# Fitting a minibinder to a surface of mixed chemistry

How do you cover a protein's greasy side chains without stranding the polar ones beside them? Our target, a RanBP2-type domain-containing protein from Gammaproteobacteria, poses this problem twice: along a helix that mixes hydrophobic and hydrogen-bonding residues, and in a loop where aromatic rings sit among acids.

Target sequence: MKQIYTHENIVILHSVRNILAMNDIESFVKNEHTIPAGARHGINNIFHELWILNDQDYDKAAALIDTEIENPIVRDPWVCGDCNEENEGSFDVCWKCQSVPA

Starting binder, a helical design of 86 residues: SALIRKVRRQLETIREMGEQGYSEDEIMRRVLTIQSTMIEAKRQGKFTKREAREIARLIRRVARTPLLKRLLSYAQKAVKVVLRNQ

A model of the two together, with the target as the first chain:
């Protein structure tokens, strides 16, 4: 088991866990309510930890979190060739007609 | 499909909560339920690429404000998995 991600907001952490689950990556939340002794002086330093269950999934999970959560590739908006709808750069299919970009 | 109807209802709730000024955490907990719905459907082998395209479209219809775009992006990230594995 290896720690892969931390976040102050437990709801966001669970959302990331769900994204990993969609990718067939098992993970669990650790220290959801635990405050380390050193952190008792840091008023807003409650961190929730996401851990990868199977070590062989670590590199895939790290790449996924990097590309989707921490450093998403932001492309220019694009126009669908089939329906002329503008799509944000994060979409790899048209939101209206589901056509793929050329 | 039963998946599409359930997600559509969940998205309508989110749209209404956004209009009524619910907090980000309250709305995001509803986004988690959409993700859970998709995970369960995928686990049962009942989540097709066509359904993923429809869900992505439904999310775009609801995600009309900066707040909802940000929060529903987590649901989009989950649905894109099905679209990318094609």
């Amino acid at each position: 088991m290896k720690q892969i991600y931390t976040h102050e907001n437990i709801v966001i952490l669970h959302s990331v866990r769900n994204i990993l689950a969609m990718n067939d990556i098992e993970s669990f939340v650790k220290n959801e309510h635990t405050i380390p002794a050193g952190a008792r002086h840091g008023i807003n330093n409650i961190f929730h930890e996401l851990w990868i269950l199977n070590d062989q999934d670590y590199d895939k999970a790290a790449a996924l979190i990097d590309t989707e959560i921490e450093n998403p590739i932001v492309r220019d908006p694009w126009v669908c060739g089939d329906c002329n709808e503008e799509n944000e750069g994060s979409f790899d299919v048209c939101w209206k007609c589901q056509s793929v970009p050329a | 499909s039963a998946l599409i109807r359930k997600v559509r209802r969940q998205l309508e709730t989110i749209r209404e909560m956004g209009e009524q000024g619910y907090s980000e955490d309250e709305i995001m907990r509803r986004v988690l339920t959409i993700q859970s719905t998709m995970i369960e459907a995928k686990r049962q082998g009942k989540f097709t690429k066509r359904e993923a395209r429809e869900i992505a479209r439904l999310i775009r219809r609801v995600a009309r404000t900066p707040l909802l775009k940000r929060l529903l992006s987590y649901a989009q990230k989950a649905v894109k998995v099905v679209l990318r594995n094609q």

Every structure and binding outcome here comes from computational prediction, with nothing measured. Each round applies several mutations to the running best, initially the starting binder, so individual effects usually have to be inferred.

## The target helix and its flanks

Round 1 pairs Gln35→Leu with Phe47→Leu, and the substitutions reduce predicted affinity. Binder Gln35 hydrogen-bonds to target Ser15 and Asn18. Leucine covers both but bonds to neither, which plausibly leaves polar groups unsatisfied. Binder position 47 touches target Met22 either way.

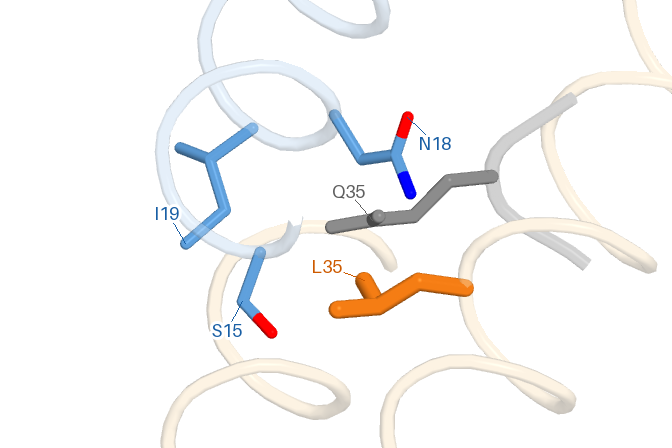
Gln35→Leu beside target Ser15, Asn18 and Ile19, with the old side chain gray, the new one orange and target residues blue. Only one of the repeated predictions is pictured each time, with dashes for its possible hydrogen bonds; the discussion ignores those that don't recur across predictions.

Taken together, round 2's Ile39→Thr and Arg60→Glu appear to disfavor modelled binding. Binder Ile39 lies against target Asn18, Ala21 and Met22, whereas the smaller, polar threonine reaches only Met22. Reversing the charge at binder position 60 removes a salt bridge to target Glu88 and leaves that side chain without a lasting partner.

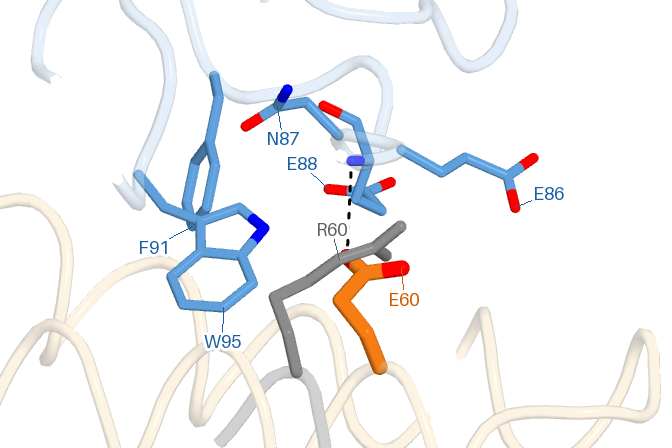
Arg60→Glu near target Glu88, Phe91 and Trp95.

Round 3 examines Leu32→Phe, Arg57→Tyr, Arg64→Met and Gln76→Leu. Predicted binding is greatly diminished, and no reliable complex emerges. Binder Leu32 normally nestles among target Val11, His14 and Ser15, where a ring may be too bulky, though the other mutations could contribute.

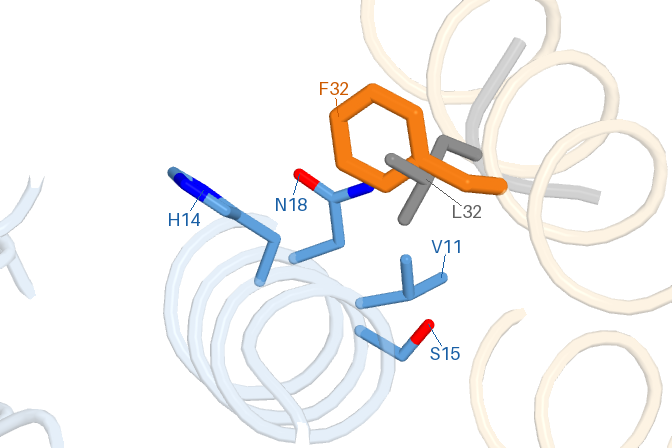
Leu32→Phe among target Val11, His14, Ser15 and Asn18.

In round 4, Asp25→Glu, Gln35→Arg, Arg60→Leu and Leu83→Ala sharply reduce predicted affinity. The first three alter the polar partners of target Asn9, Ser15, Asn18 and Glu88 all at once. The binder's placement becomes uncertain, so we cannot tell which matters most.

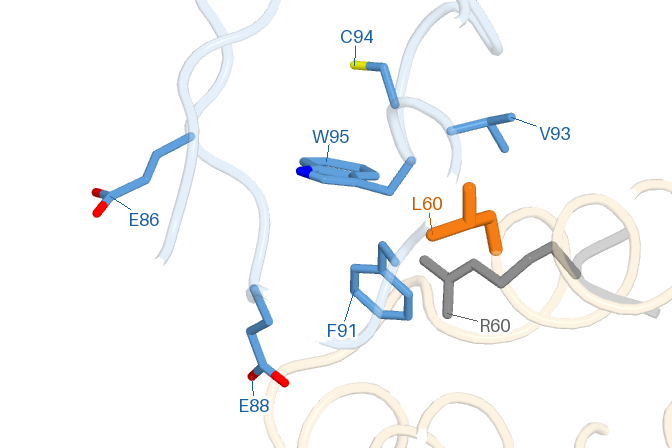
Arg60→Leu near target Glu88, Phe91 and Trp95.

As a pair, round 5's Gln35→Tyr and Phe47→Leu appear to strongly disfavor computed binding, leaving no dependable bound arrangement. Only binder position 35 differs from round 1, so tyrosine fares worse there than leucine. The space against target Ser15 and Asn18 probably cannot take its ring.

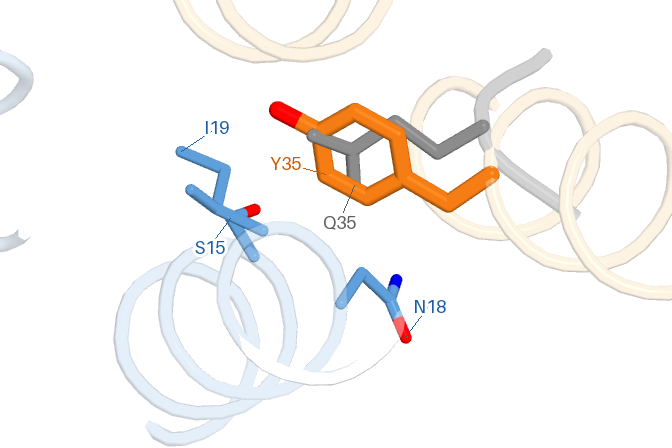
Gln35→Tyr beside target Ser15, Asn18 and Ile19.

Round 6 tests Gln35→Lys with Arg84→His. Predicted binding falls steeply, and the docking is unreliable. Lysine brings a charge to the spot where a neutral amide bonds to the target helix, while histidine is unlikely to replace binder Arg84's salt bridges to target Glu68 and Asp92.

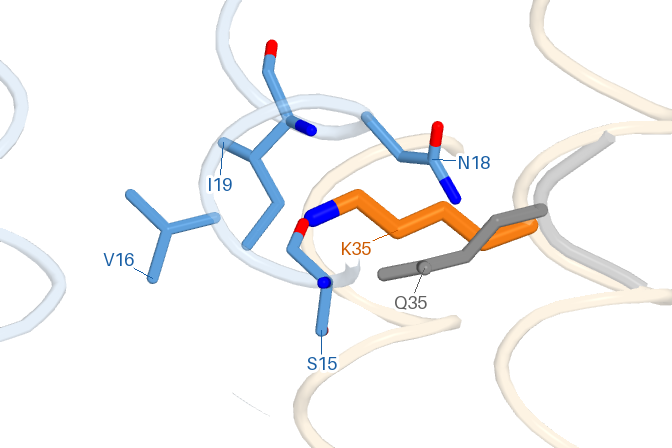
Gln35→Lys near target Ser15 and Asn18, with the variant laid onto the earlier design's pose.

In round 7, Arg53→Glu and Lys80→Ile lower expected affinity. Binder Lys80 forms a salt bridge with target Glu68 and a hydrogen bond to the backbone of target Ser90. Isoleucine exchanges both for contact with target Phe91, apparently a poor trade. Binder Glu53 only grazes the target, and binder Arg60 loses its salt bridge too.

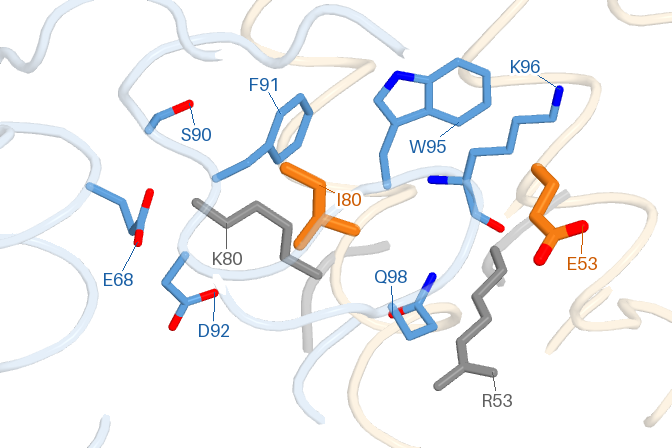
Lys80→Ile and Arg53→Glu with target Glu68, Ser90, Phe91, Trp95, Lys96 and Gln98.

Together, round 8's Met28→Ala, Leu32→Glu, Val82→Arg and Leu83→Ala appear to weigh heavily against modelled binding. Shortening binder Met28 gives up target Ile12. Binder Glu32 gains a hydrogen bond to target Asn18 but lets go of target Val11 and Ser15. The thinner hydrophobic cover on this end of the helix is a likely cost.

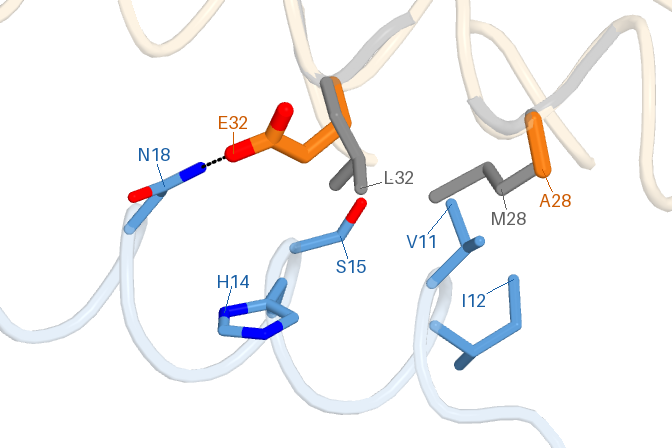
Leu32→Glu and Met28→Ala near target Val11, Ile12, His14 and Asn18, with the old binder laid onto the new pose.

Round 9 examines Gln35→Glu, Lys77→Asn, Ala78→Met and Val81→Asn. Predicted binding is diminished. Binder Glu35 keeps glutamine's hydrogen bonds, and binder Met78 reaches target Asn18, Ile19 and Met22. However, the new asparagines give up the packing of binder Lys77 against target Ile19 and Ile69, and of binder Val81 against target Met22.

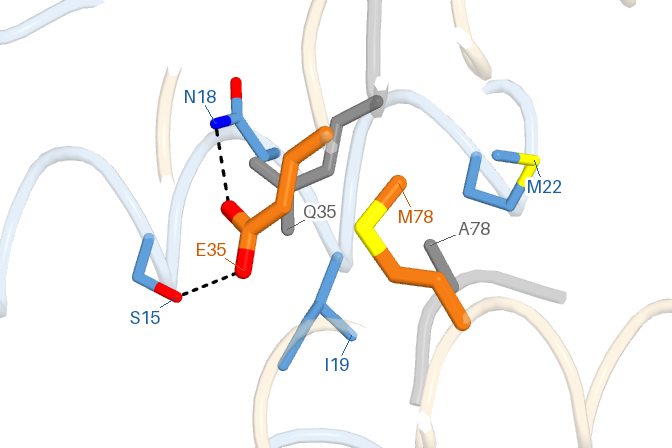
Gln35→Glu and Ala78→Met along target Ser15, Asn18, Ile19 and Met22.

In round 10, Leu32→His and Lys42→Arg greatly reduce computed affinity, with no trustworthy complex to inspect. Arginine retains the charge that binder Lys42 offers target Asp24, so suspicion falls more on the ring at binder position 32. The starting design remains the running best.

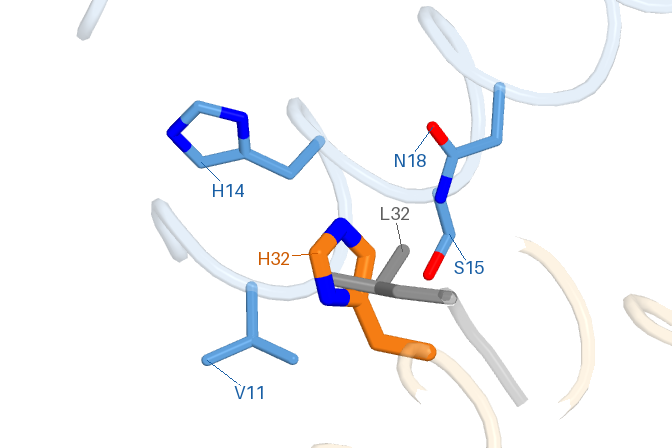
Leu32→His among target Val11, His14, Ser15 and Asn18.

## The aromatic loop and the interface rim

Taken together, round 11's Arg60→Phe and Gln76→Val appear to favor predicted binding, and both enter the running best. Binder Phe60 still touches target Glu88, though the salt bridge is gone. Binder Val76 rests against target Phe91, which glutamine only brushes, and binder Lys80 gains a salt bridge to target Asp92. Despite its acids, this loop seems to welcome hydrophobic cover.

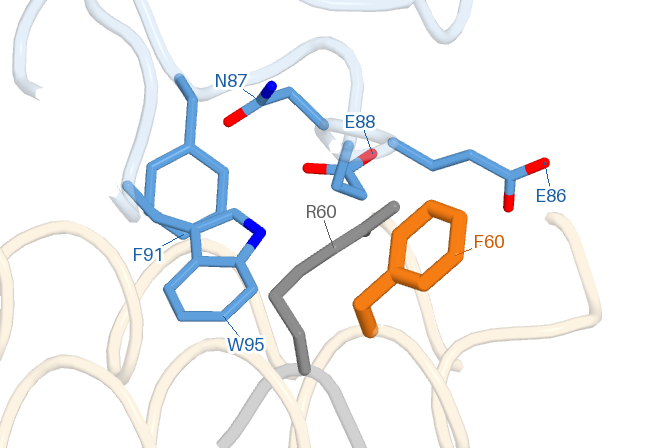
Arg60→Phe near target Glu88, Phe91 and Trp95.

Round 12 tests Asp25→Asn with Pro66→Glu. Predicted binding is enhanced, and both are kept. Binder Asn25 preserves the hydrogen bond to target Asn9, while binder Glu66 sits near the like-charged target Glu88, so neither contact explains the gain. Removing proline may let the binder's fourth helix settle differently: its Lys69 and Ser73 now meet target Ser90 and Phe91, respectively.

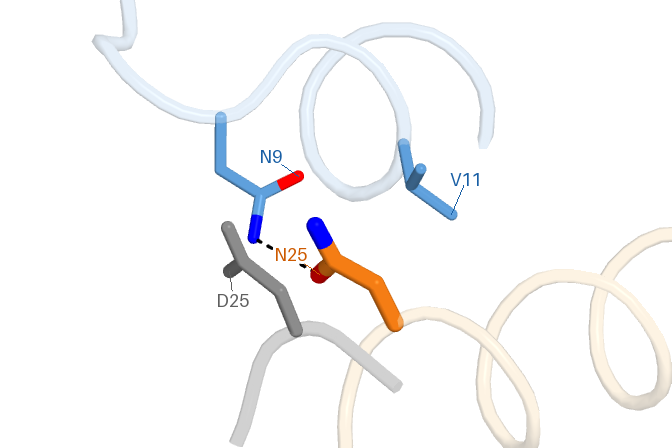
Asp25→Asn beside target Asn9 and Val11.

## From target Val11 to Asn23, and across to the loop

In round 13, Leu32→Phe and Ala78→Glu sharply reduce predicted affinity. Binder Phe32 touches target His14 and Asn18 but leaves Val11 and Ser15, and binder Gln35 loses its hydrogen bond to target Asn18. Binder Glu78 presses a carboxylate against target Ile19 and Met22, where shedding its water is probably costly.

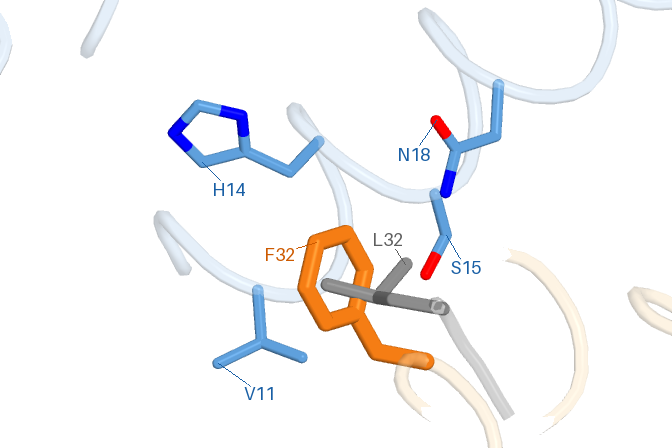
Leu32→Phe with target Val11, His14, Ser15 and Asn18.

As a pair, round 14's Arg57→His and Val81→Ile appear to disfavor modelled binding. Binder Arg57, by now hydrogen-bonded to target Gln98, gives way to a histidine lying against target Trp95. Binder Ile81 touches target Met22 and Asn23 just as valine does. The cost may lie in the loop, where binder Phe60 loses target Val93 and binder Ala63 loses target Phe91.

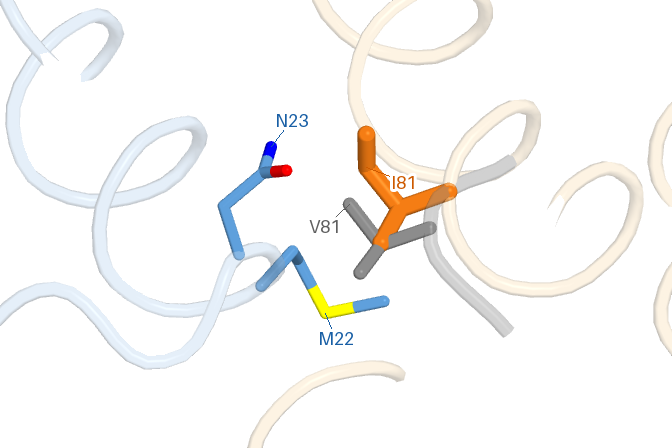
Val81→Ile beside target Met22 and Asn23.

Round 15 examines Gly18→Ala, Leu32→Val, Ile39→Val and Val76→Met. Predicted binding is enhanced, and all four join the running best. Binder Ala18 makes no lasting target contact, while binder Val39 and Met76 keep their predecessors' partners, target Phe91 and Val93 in methionine's case. Target Asn18 exchanges its hydrogen bond with binder Gln35 for bonds to binder Ser36 and the Val32 backbone. The smaller valines may let the helices sit closer.

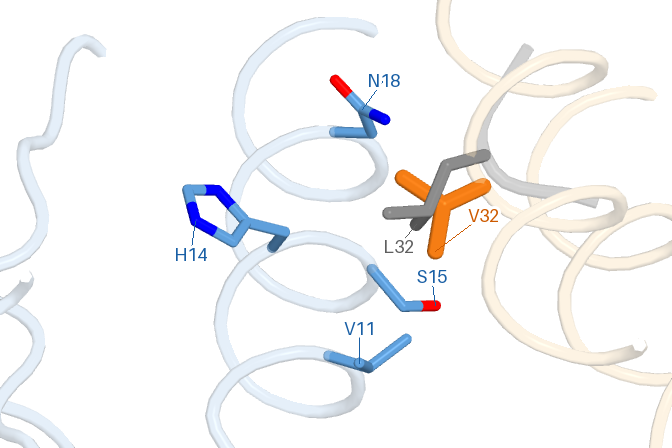
Leu32→Val among target Val11, His14, Ser15 and Asn18.

## Around target Phe91, Trp95 and Met22

In round 16, Ala18→Ser, Phe60→Lys, Ala78→Leu and Val81→Ala lower expected affinity. In the running best, Phe60 covers target Phe91, Cys94 and Trp95. Lysine keeps only Trp95, adding a hydrogen bond to the backbone of target Glu86. Binder Leu78 gains contact with the target helix, but binder Ala81 loses target Asn23. The lost packing plausibly outweighs the additions.

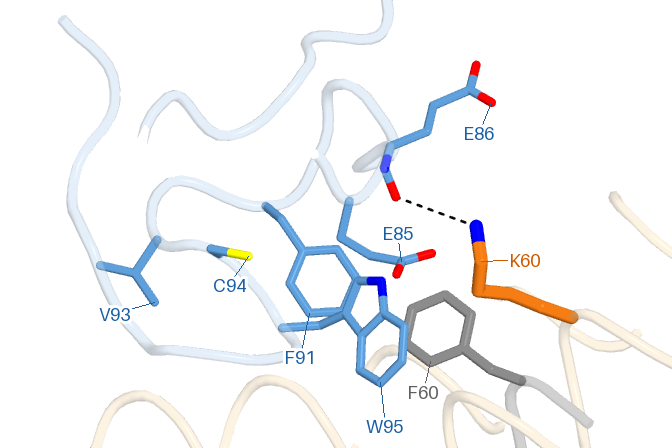
Phe60→Lys near target Glu86, Phe91, Cys94 and Trp95.

Together, round 17's Arg29→Phe, Met38→Lys, Arg53→Trp and Val81→Glu appear to strongly disfavor computed binding, and the binder cannot be placed reliably. Large rings replace arginines that touch target Val11 and Gln98, while new charges arrive at positions bordering the hydrophobic target Met22. Either change could be responsible.

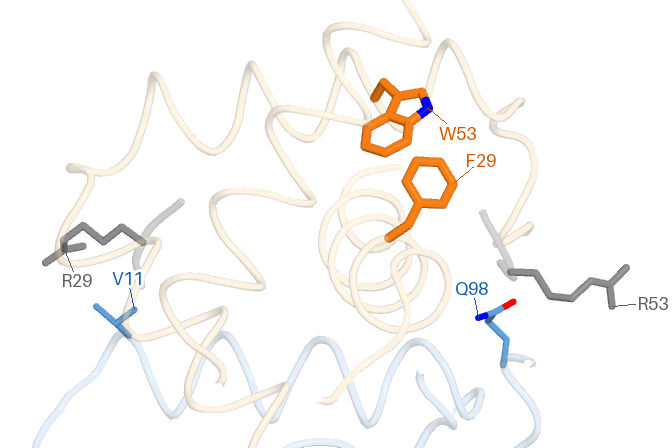
Arg53→Trp and Arg29→Phe with target Gln98 and Val11, the variant laid onto the earlier design's pose.

Round 18 tests Lys69→Tyr with Arg84→Glu. Predicted binding is diminished, so neither is kept. Tyrosine preserves binder Lys69's packing against target Ser90 and Phe91 but forfeits its salt bridge to target Glu88. Binder Glu84 touches target Val100, yet adds negative charge near an acidic surface, probably a further penalty.

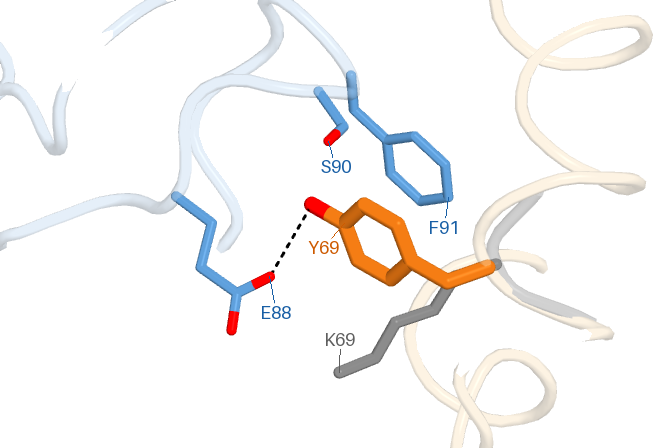
Lys69→Tyr beside target Glu88, Ser90 and Phe91.

## What this target wants from a binder

The overall best design comes from round 15 and is predicted to bind far better than the start. It carries Gly18→Ala, Asp25→Asn, Leu32→Val, Ile39→Val, Arg60→Phe, Pro66→Glu and Gln76→Met.

Final sequence: SALIRKVRRQLETIREMAEQGYSENEIMRRVVTIQSTMVEAKRQGKFTKREAREIARLIFRVARTELLKRLLSYAMKAVKVVLRNQ

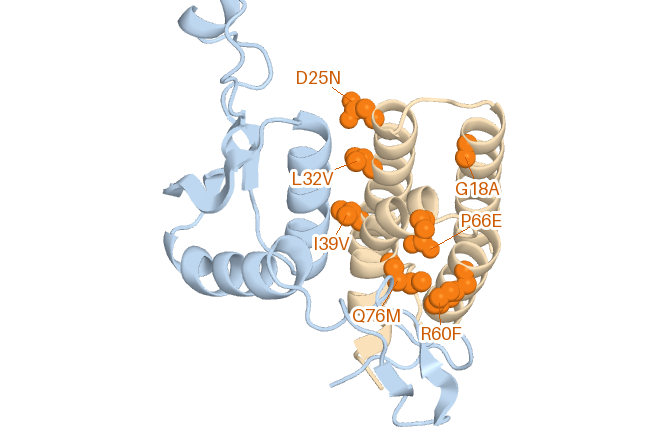
The whole final complex, with the target pale blue, the binder pale orange and side chains that differ from the start as orange spheres.

Along the target helix, the predictions favor modestly sized hydrophobic side chains: binder Met28 over target Val11 and Ile12, binder Val32 against target His14 and Ser15, and binder Val39 and Val81 around target Met22. Neutral polar groups belong alongside them, with binder Asn25, Gln35 and Ser36 bonding to target Asn9, Ser15 and Asn18, respectively.

At the loop, they favor hydrophobic cover for target Phe91 and its neighbors, supplied by an aromatic ring at binder position 60 and valine or methionine at 76. Binder Lys42, Lys69, Lys77 and Lys80 suit the surrounding acids, offering both packing and salt bridges across target Asp24, Glu68, Glu88 and Asp92.

Because the mutations come in groups, the warnings are patterns rather than isolated effects. The predictions favor binders that avoid rings or charge at position 32, keep Gln35 and Val81, leave Ala78 small even though larger residues touch more of the target, and retain the lysines facing its acids.